Mutating a nanobody against a Sphaerobacter response regulator receiver protein

Target sequence: MQYSHAMKDVAMQFVLLDPNPDSAAEVRYVLSEAGHDVALATTIDEACRAAVLTSPDAVLVSTTATQIDVRLLRDKLQQLNYTGPILRIEPGME

Starting nanobody: QVQLQESGGGLVQAGGSLRLSCAASGSISSNDAMGWYRQAPGKQREFVAISFGTLTLYAGSVKGRFTISRDNAKNTVYLQMNSLEPEDTAVYYCNVQTSTEEYWGQGTQVTVSA

The site on the target includes a largely hydrophobic patch of strand residues (M12, F14, A58, L87, I89), bordered by P85 and helical L31. Nearby are R88, the helical residues R71, R74 and Q78, and a loop running from E90 to E94. Nanobody positions are numbered sequentially along the chain, not by an antibody scheme.

At the start, the binder's CDR2 covers the patch with I50, F52, L55 and L57. In CDR3, Q97 hydrogen-bonds to target R74 and the I86 backbone, and E102 forms a salt bridge with target R88. All structures and binding outcomes here are model predictions, not measurements. Each candidate is built on the current lead, initially the starting nanobody, and compared with it.

Candidate 1. L55A+S99G improves predicted binding and becomes the current lead. In CDR2, A55 keeps the leucine's contact with target F14 and adds H36. In CDR3, serine packed against target T83, whereas G99 only grazes that loop. The pose shifts, letting binder T54 hydrogen-bond to the target V10 backbone and binder L57 reach target V27. The smaller side chains may permit this reseating, but their contributions cannot be separated.

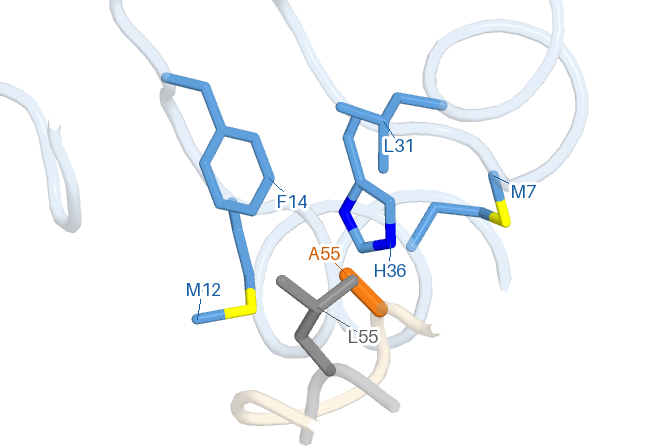
L55A near target F14 and H36, with the old side chain gray, the new one orange and target residues blue. Dashes in these pictures mark polar contacts in a single prediction; the text follows the consensus of the predictions, so the two can differ.

Candidate 2. With A33M+Q97R, predicted affinity is far lower, and the model cannot place the binder confidently. In the lead, A33 of CDR1 and Q97 both rest on target L87, and Q97 bonds to the target I86 backbone. Methionine may crowd this spot, while arginine would bring positive charge close to target R74.

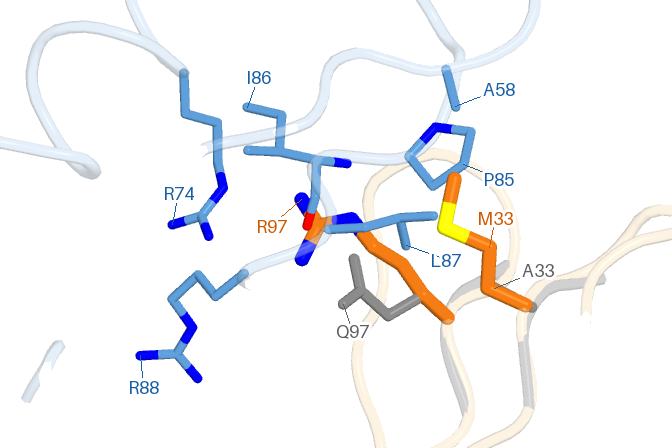
Q97R and A33M overlaid on the earlier pose, near target R74, I86 and L87.

Candidate 3. F52V+T54Q+A55F comes out far behind in the prediction, with no reliable pose. The lead's F52 lies across target M12, F14, D57, A58, P85 and L87, a surface valine is probably too small to cover. The other mutations replace the binder residues touching target V10, F14 and H36, so the cause remains open.

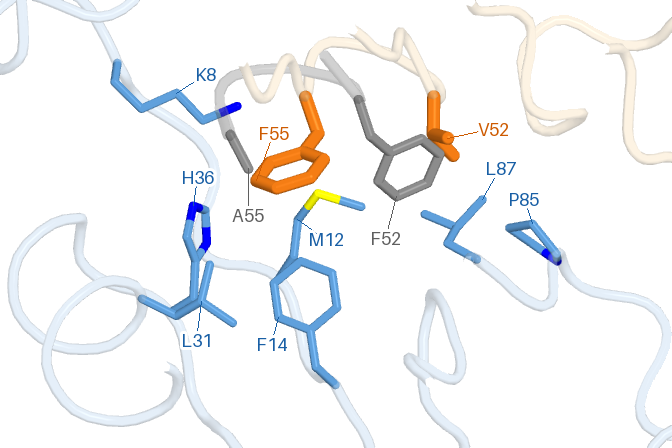
F52V and A55F among target M12, F14, H36 and L87.

Candidate 4. A33L+F52W sharply reduces predicted binding and leaves the pose uncertain. Both original residues touch target L87, and both replacements are larger. Tryptophan preserves aromatic character, but the pair may overfill the available space.

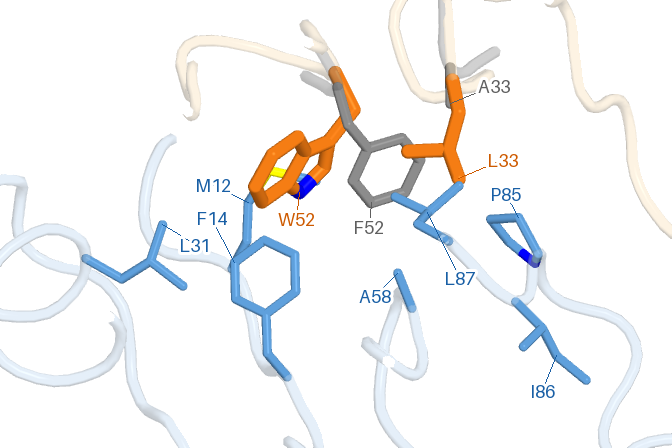
F52W and A33L overlaid on the earlier pose, beside target M12, P85 and L87.

Candidate 5. For F52L+E102R, predicted affinity is much lower and no dependable complex emerges. Leucine lacks the flat ring that covers the patch. In CDR3, arginine replaces the salt-bridge partner of target R88 with a like charge, so either change could be responsible.

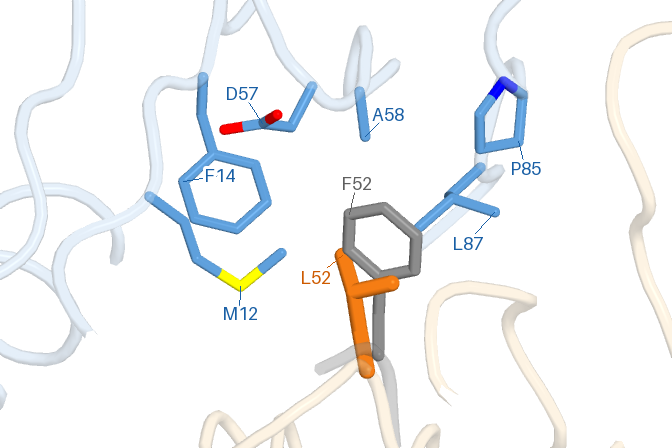
F52L overlaid on the earlier pose, against target M12, F14 and P85.

Candidate 6. G53L+T56W+Q97M falls well behind in the prediction, without a trustworthy pose. In the lead's CDR2, G53 only brushes target M12 and T56 has no stable contact, so added bulk there might disturb the loop. Methionine also lacks the amide with which Q97 can bond to the target I86 backbone.

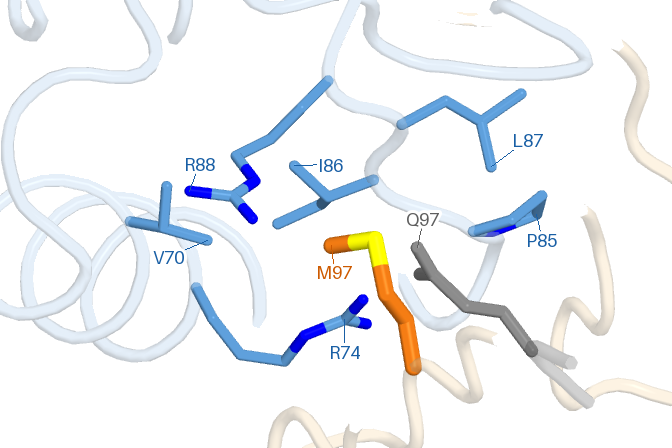
Q97M near target R74, I86 and L87.

Candidate 7. T54D+T100L greatly reduces predicted binding, and the binder's placement is unresolved. The lead's T54 bonds to the target V10 backbone, while T100 in CDR3 lightly touches target R74 and T83. A new charge at the first position or a hydrophobe at the second may fit poorly, but these few contacts do not explain so large a drop.

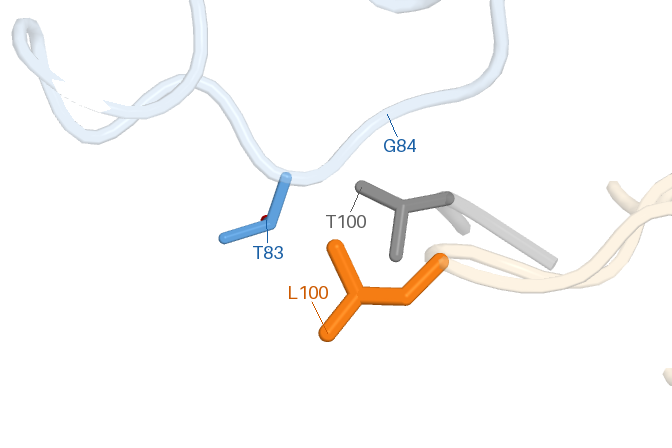
T100L overlaid on the earlier pose, next to target T83 and G84.

Candidate 8. A55L+T100G comes out ahead in the prediction and is carried forward. The restored leucine touches target F14 but not H36, and G100, like the threonine before it, only skims the target. The pose shifts again: binder F47 and L57 gain target M93 and binder T54 packs on target V10, while binder L57 leaves target V27 and I89, and binder A33 leaves target L87. The benefit may lie in this rearrangement, since leucine was present in the starting design too.

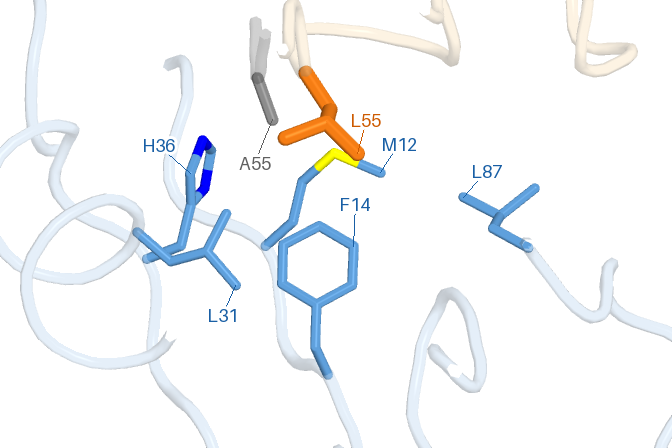
A55L near target F14, L31 and H36.

Candidate 9. Predicted affinity is higher with Q97D+G100T, which becomes the current lead. D97 keeps the glutamine's bond to the target I86 backbone and its packing on P85, and adds a salt bridge with target R74. The backbone of the restored T100 bonds to target Q78, and that of binder G99 to target R74 and Q78. An acid facing the arginine plausibly anchors CDR3 against this helix, outweighing binder T54's lost contacts with target V10.

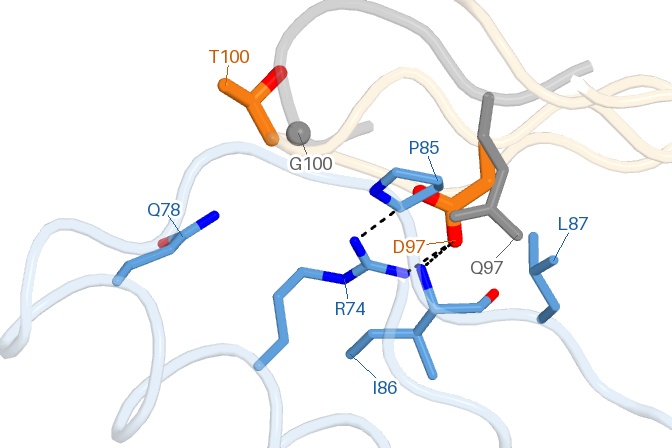
Q97D and G100T beside target R74, Q78 and I86.

Candidate 10. L55S+T56I leaves predicted binding greatly reduced. S55 touches target M12 instead of F14, and I56 loses threonine's faint contact with target E94. As the pose shifts, binder L57 leaves target L31, binder F47 leaves target E90, and binder G60 loses its backbone bond to target G92. Alanine was tolerated at 55, so serine's polarity may matter more than its size, though I56 could also contribute.

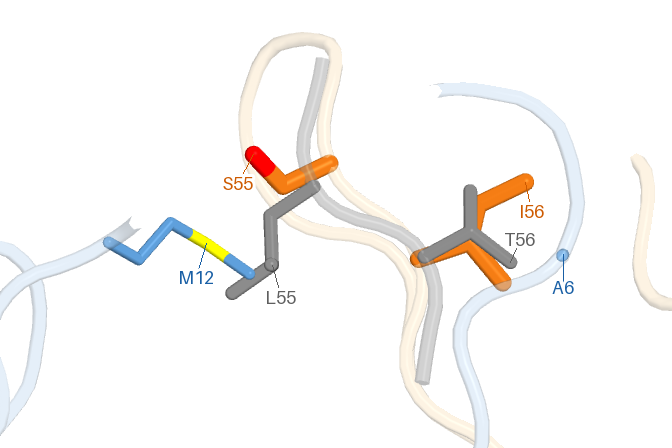
L55S and T56I near target A6 and M12, with the old binder overlaid on the new pose.

Candidate 11. The prediction puts L55V+D97Q+G99P far behind and offers no confident structure. Valine shortens the side chain meeting target F14, and glutamine gives up the salt bridge with target R74. Proline restricts the backbone where G99 bonds to target R74 and Q78, which may distort CDR3.

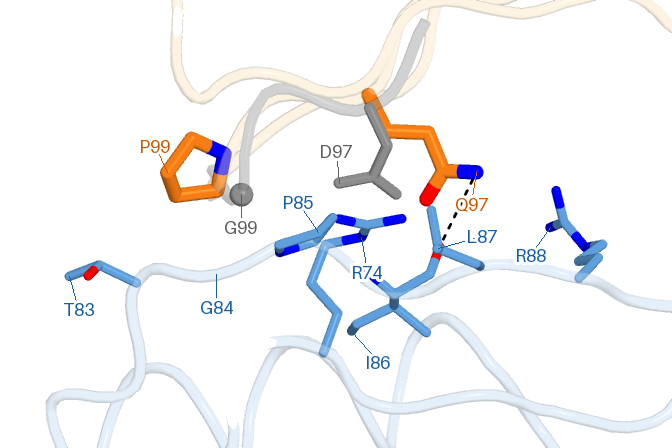
D97Q and G99P near target R74, T83 and I86.

Candidate 12. With L57N+Y58K, predicted affinity is far lower and the pose is undetermined. Polar asparagine replaces a leucine that packs on target L31 and M93, probably a poor match for those residues. Binder Y58 bonds to target E94 through its backbone, so the contacts say little about lysine's effect.

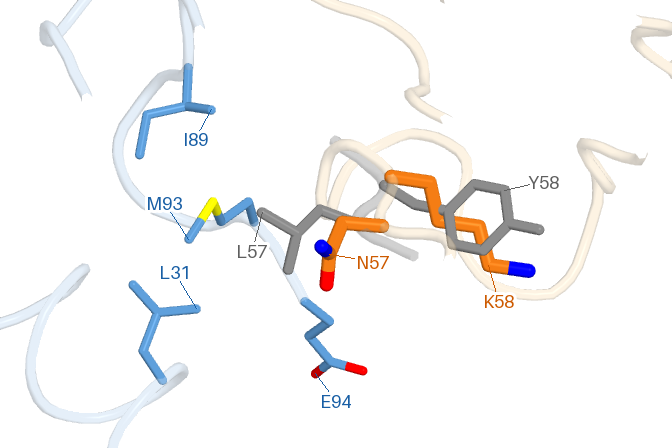
L57N and Y58K overlaid on the earlier pose, near target L31, M93 and E94.

Candidate 13. T100S+E102Q strongly reduces predicted binding, although both mutations are conservative. S100 loses the backbone bond to target Q78, and neutral Q102 has no lasting contact where glutamate paired with target R88. Binder Y37 also stops packing on target R88, and binder K63 loses its salt bridge with target E94. Since glycine was tolerated at 100, the missing charge is the likelier cause.

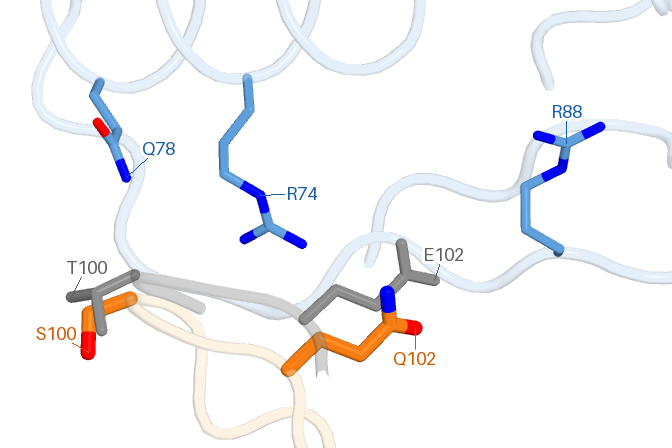
T100S and E102Q with target R74, Q78 and R88.

Candidate 14. L57W+Y58P comes out behind in the prediction. W57 keeps target L31, trades M93 for V27, V30 and I89, and bonds to the target E90 backbone. P58, which has no backbone NH, loses the bond to target E94. Backbone-directed bonds from binder Y37 to target R88 and binder G60 to target G92 also disappear. The added packing, and a new bond from binder G60 to target E90, apparently fail to compensate.

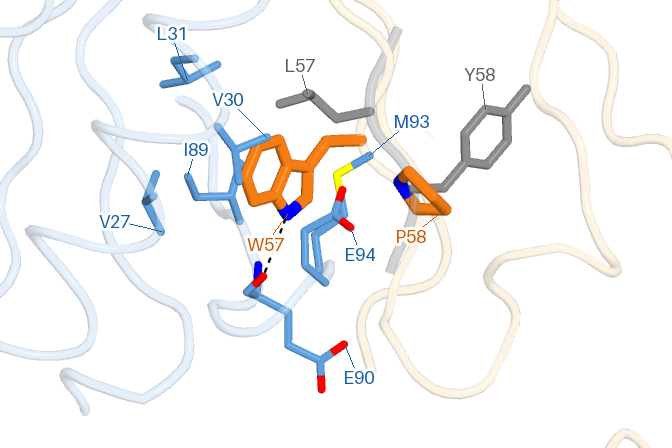
L57W and Y58P near target V27, L31, E90 and E94.

Candidate 15. Predicted binding is much reduced for F52V+Y58K, which has no convincing pose. Valine removes the ring spanning target M12, P85 and L87, and lysine replaces the residue whose backbone meets target E94. Each appeared in an earlier losing candidate, but neither is tested alone.

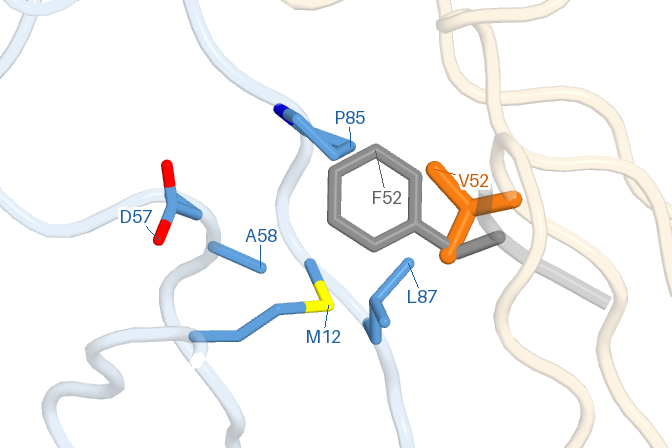
F52V facing target M12, A58, P85 and L87.

Candidate 16. F52L+A59V gives far lower predicted affinity. L52 retains target M12 and P85 but loses D57, A58 and L87, the last of which binder A33 picks up. At the end of CDR2, V59 only grazes target E90 and M93, much as alanine did. This points to the lost aromatic coverage as the probable cause.

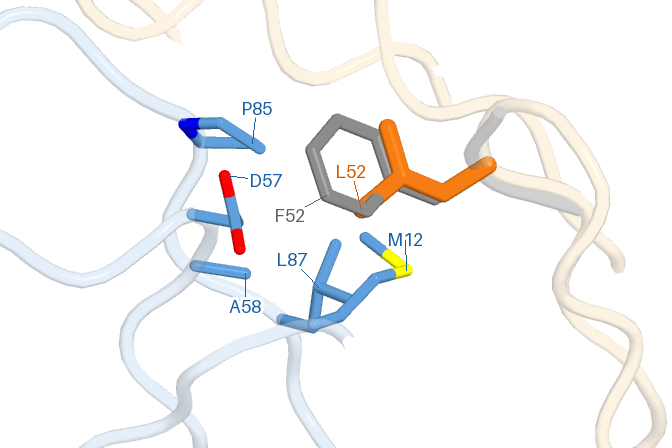
F52L among target M12, D57, P85 and L87.

Candidate 17. F52G+L55I+T100P trails by a wide margin in the prediction, and no credible pose forms. Glycine removes the side chain covering the patch, isoleucine reshapes the contact with target F14, and proline constrains the backbone that bonds to target Q78. Any of these could contribute.

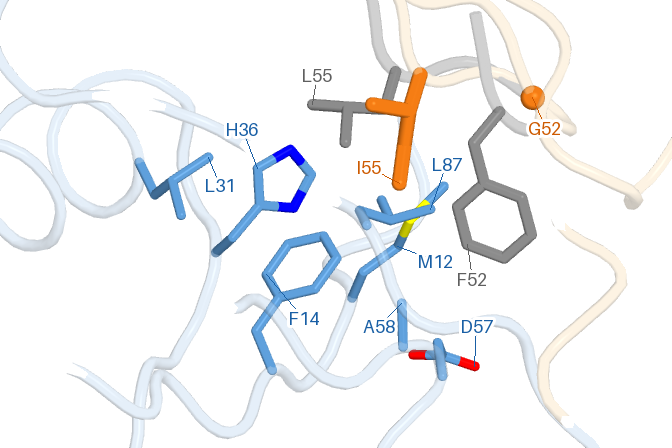
L55I and F52G overlaid on the earlier pose, near target M12, F14 and L87.

Candidate 18. L55F+L57P+A59N improves predicted binding and becomes the current lead. Where leucine packed only on target F14, F55 also reaches M12, L31, L87 and M93. P57 keeps target M93 but gives up L31, perhaps making room for the ring. N59 turns a glancing contact into a hydrogen bond with target E90. Binder E101 gains a salt bridge with target R71, while binder D97 stops packing on target I86. F55 also appeared in candidate 3, which lacked F52, so its value probably depends on its neighbours.

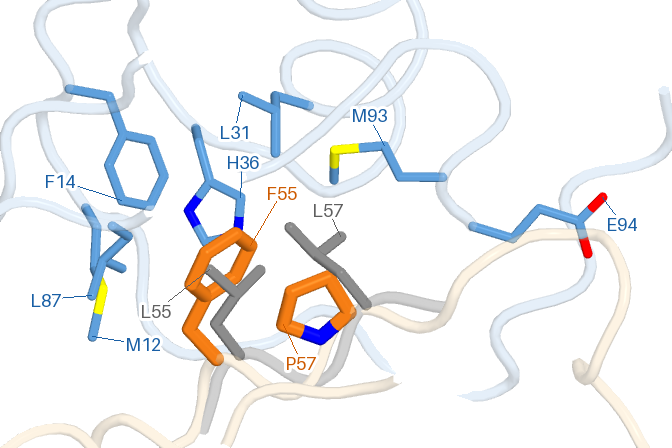
L55F and L57P with target F14, L31, L87 and M93.

Candidate 18 is the best design overall. It differs from the start by L55F+L57P+A59N+Q97D+S99G, has a confidently modelled interface and comes out far ahead of the start in the prediction.

Final nanobody: QVQLQESGGGLVQAGGSLRLSCAASGSISSNDAMGWYRQAPGKQREFVAISFGTFTPYNGSVKGRFTISRDNAKNTVYLQMNSLEPEDTAVYYCNVDTGTEEYWGQGTQVTVSA

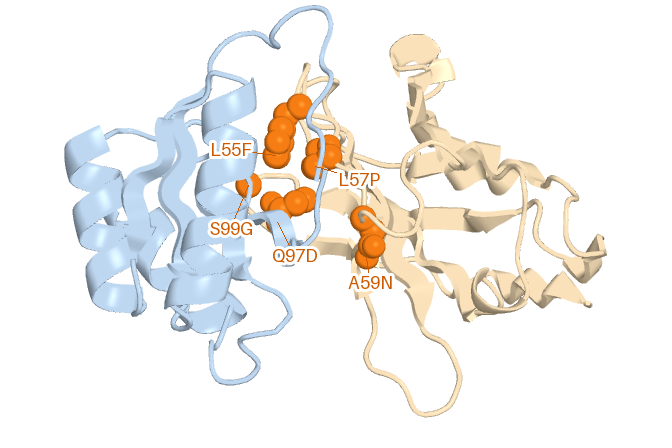
The final complex, with the target pale blue, the binder pale orange and side chains that differ from the start as orange spheres.

The predictions favor a binder that covers the target's hydrophobic patch with phenylalanines at 52 and 55, supported by I50 and a nonpolar residue at 57. They favor acids at 97, 101 and 102, facing target R74, R71 and R88, and a small G99 whose backbone lies against the target helix. Along the target's E90 to E94 loop, they favor a hydrogen-bonding side chain at 59 and intact backbone bonds from 58 and 60.

Because mutations were always combined, what to avoid is inferred. Every candidate that replaces F52, enlarges A33 or removes the charge of E102 falls far behind in the prediction. Polar residues at 55 or 57, arginine near the target's arginines, and proline at 58, 99 or 100 also appear only in candidates with lower predicted affinity.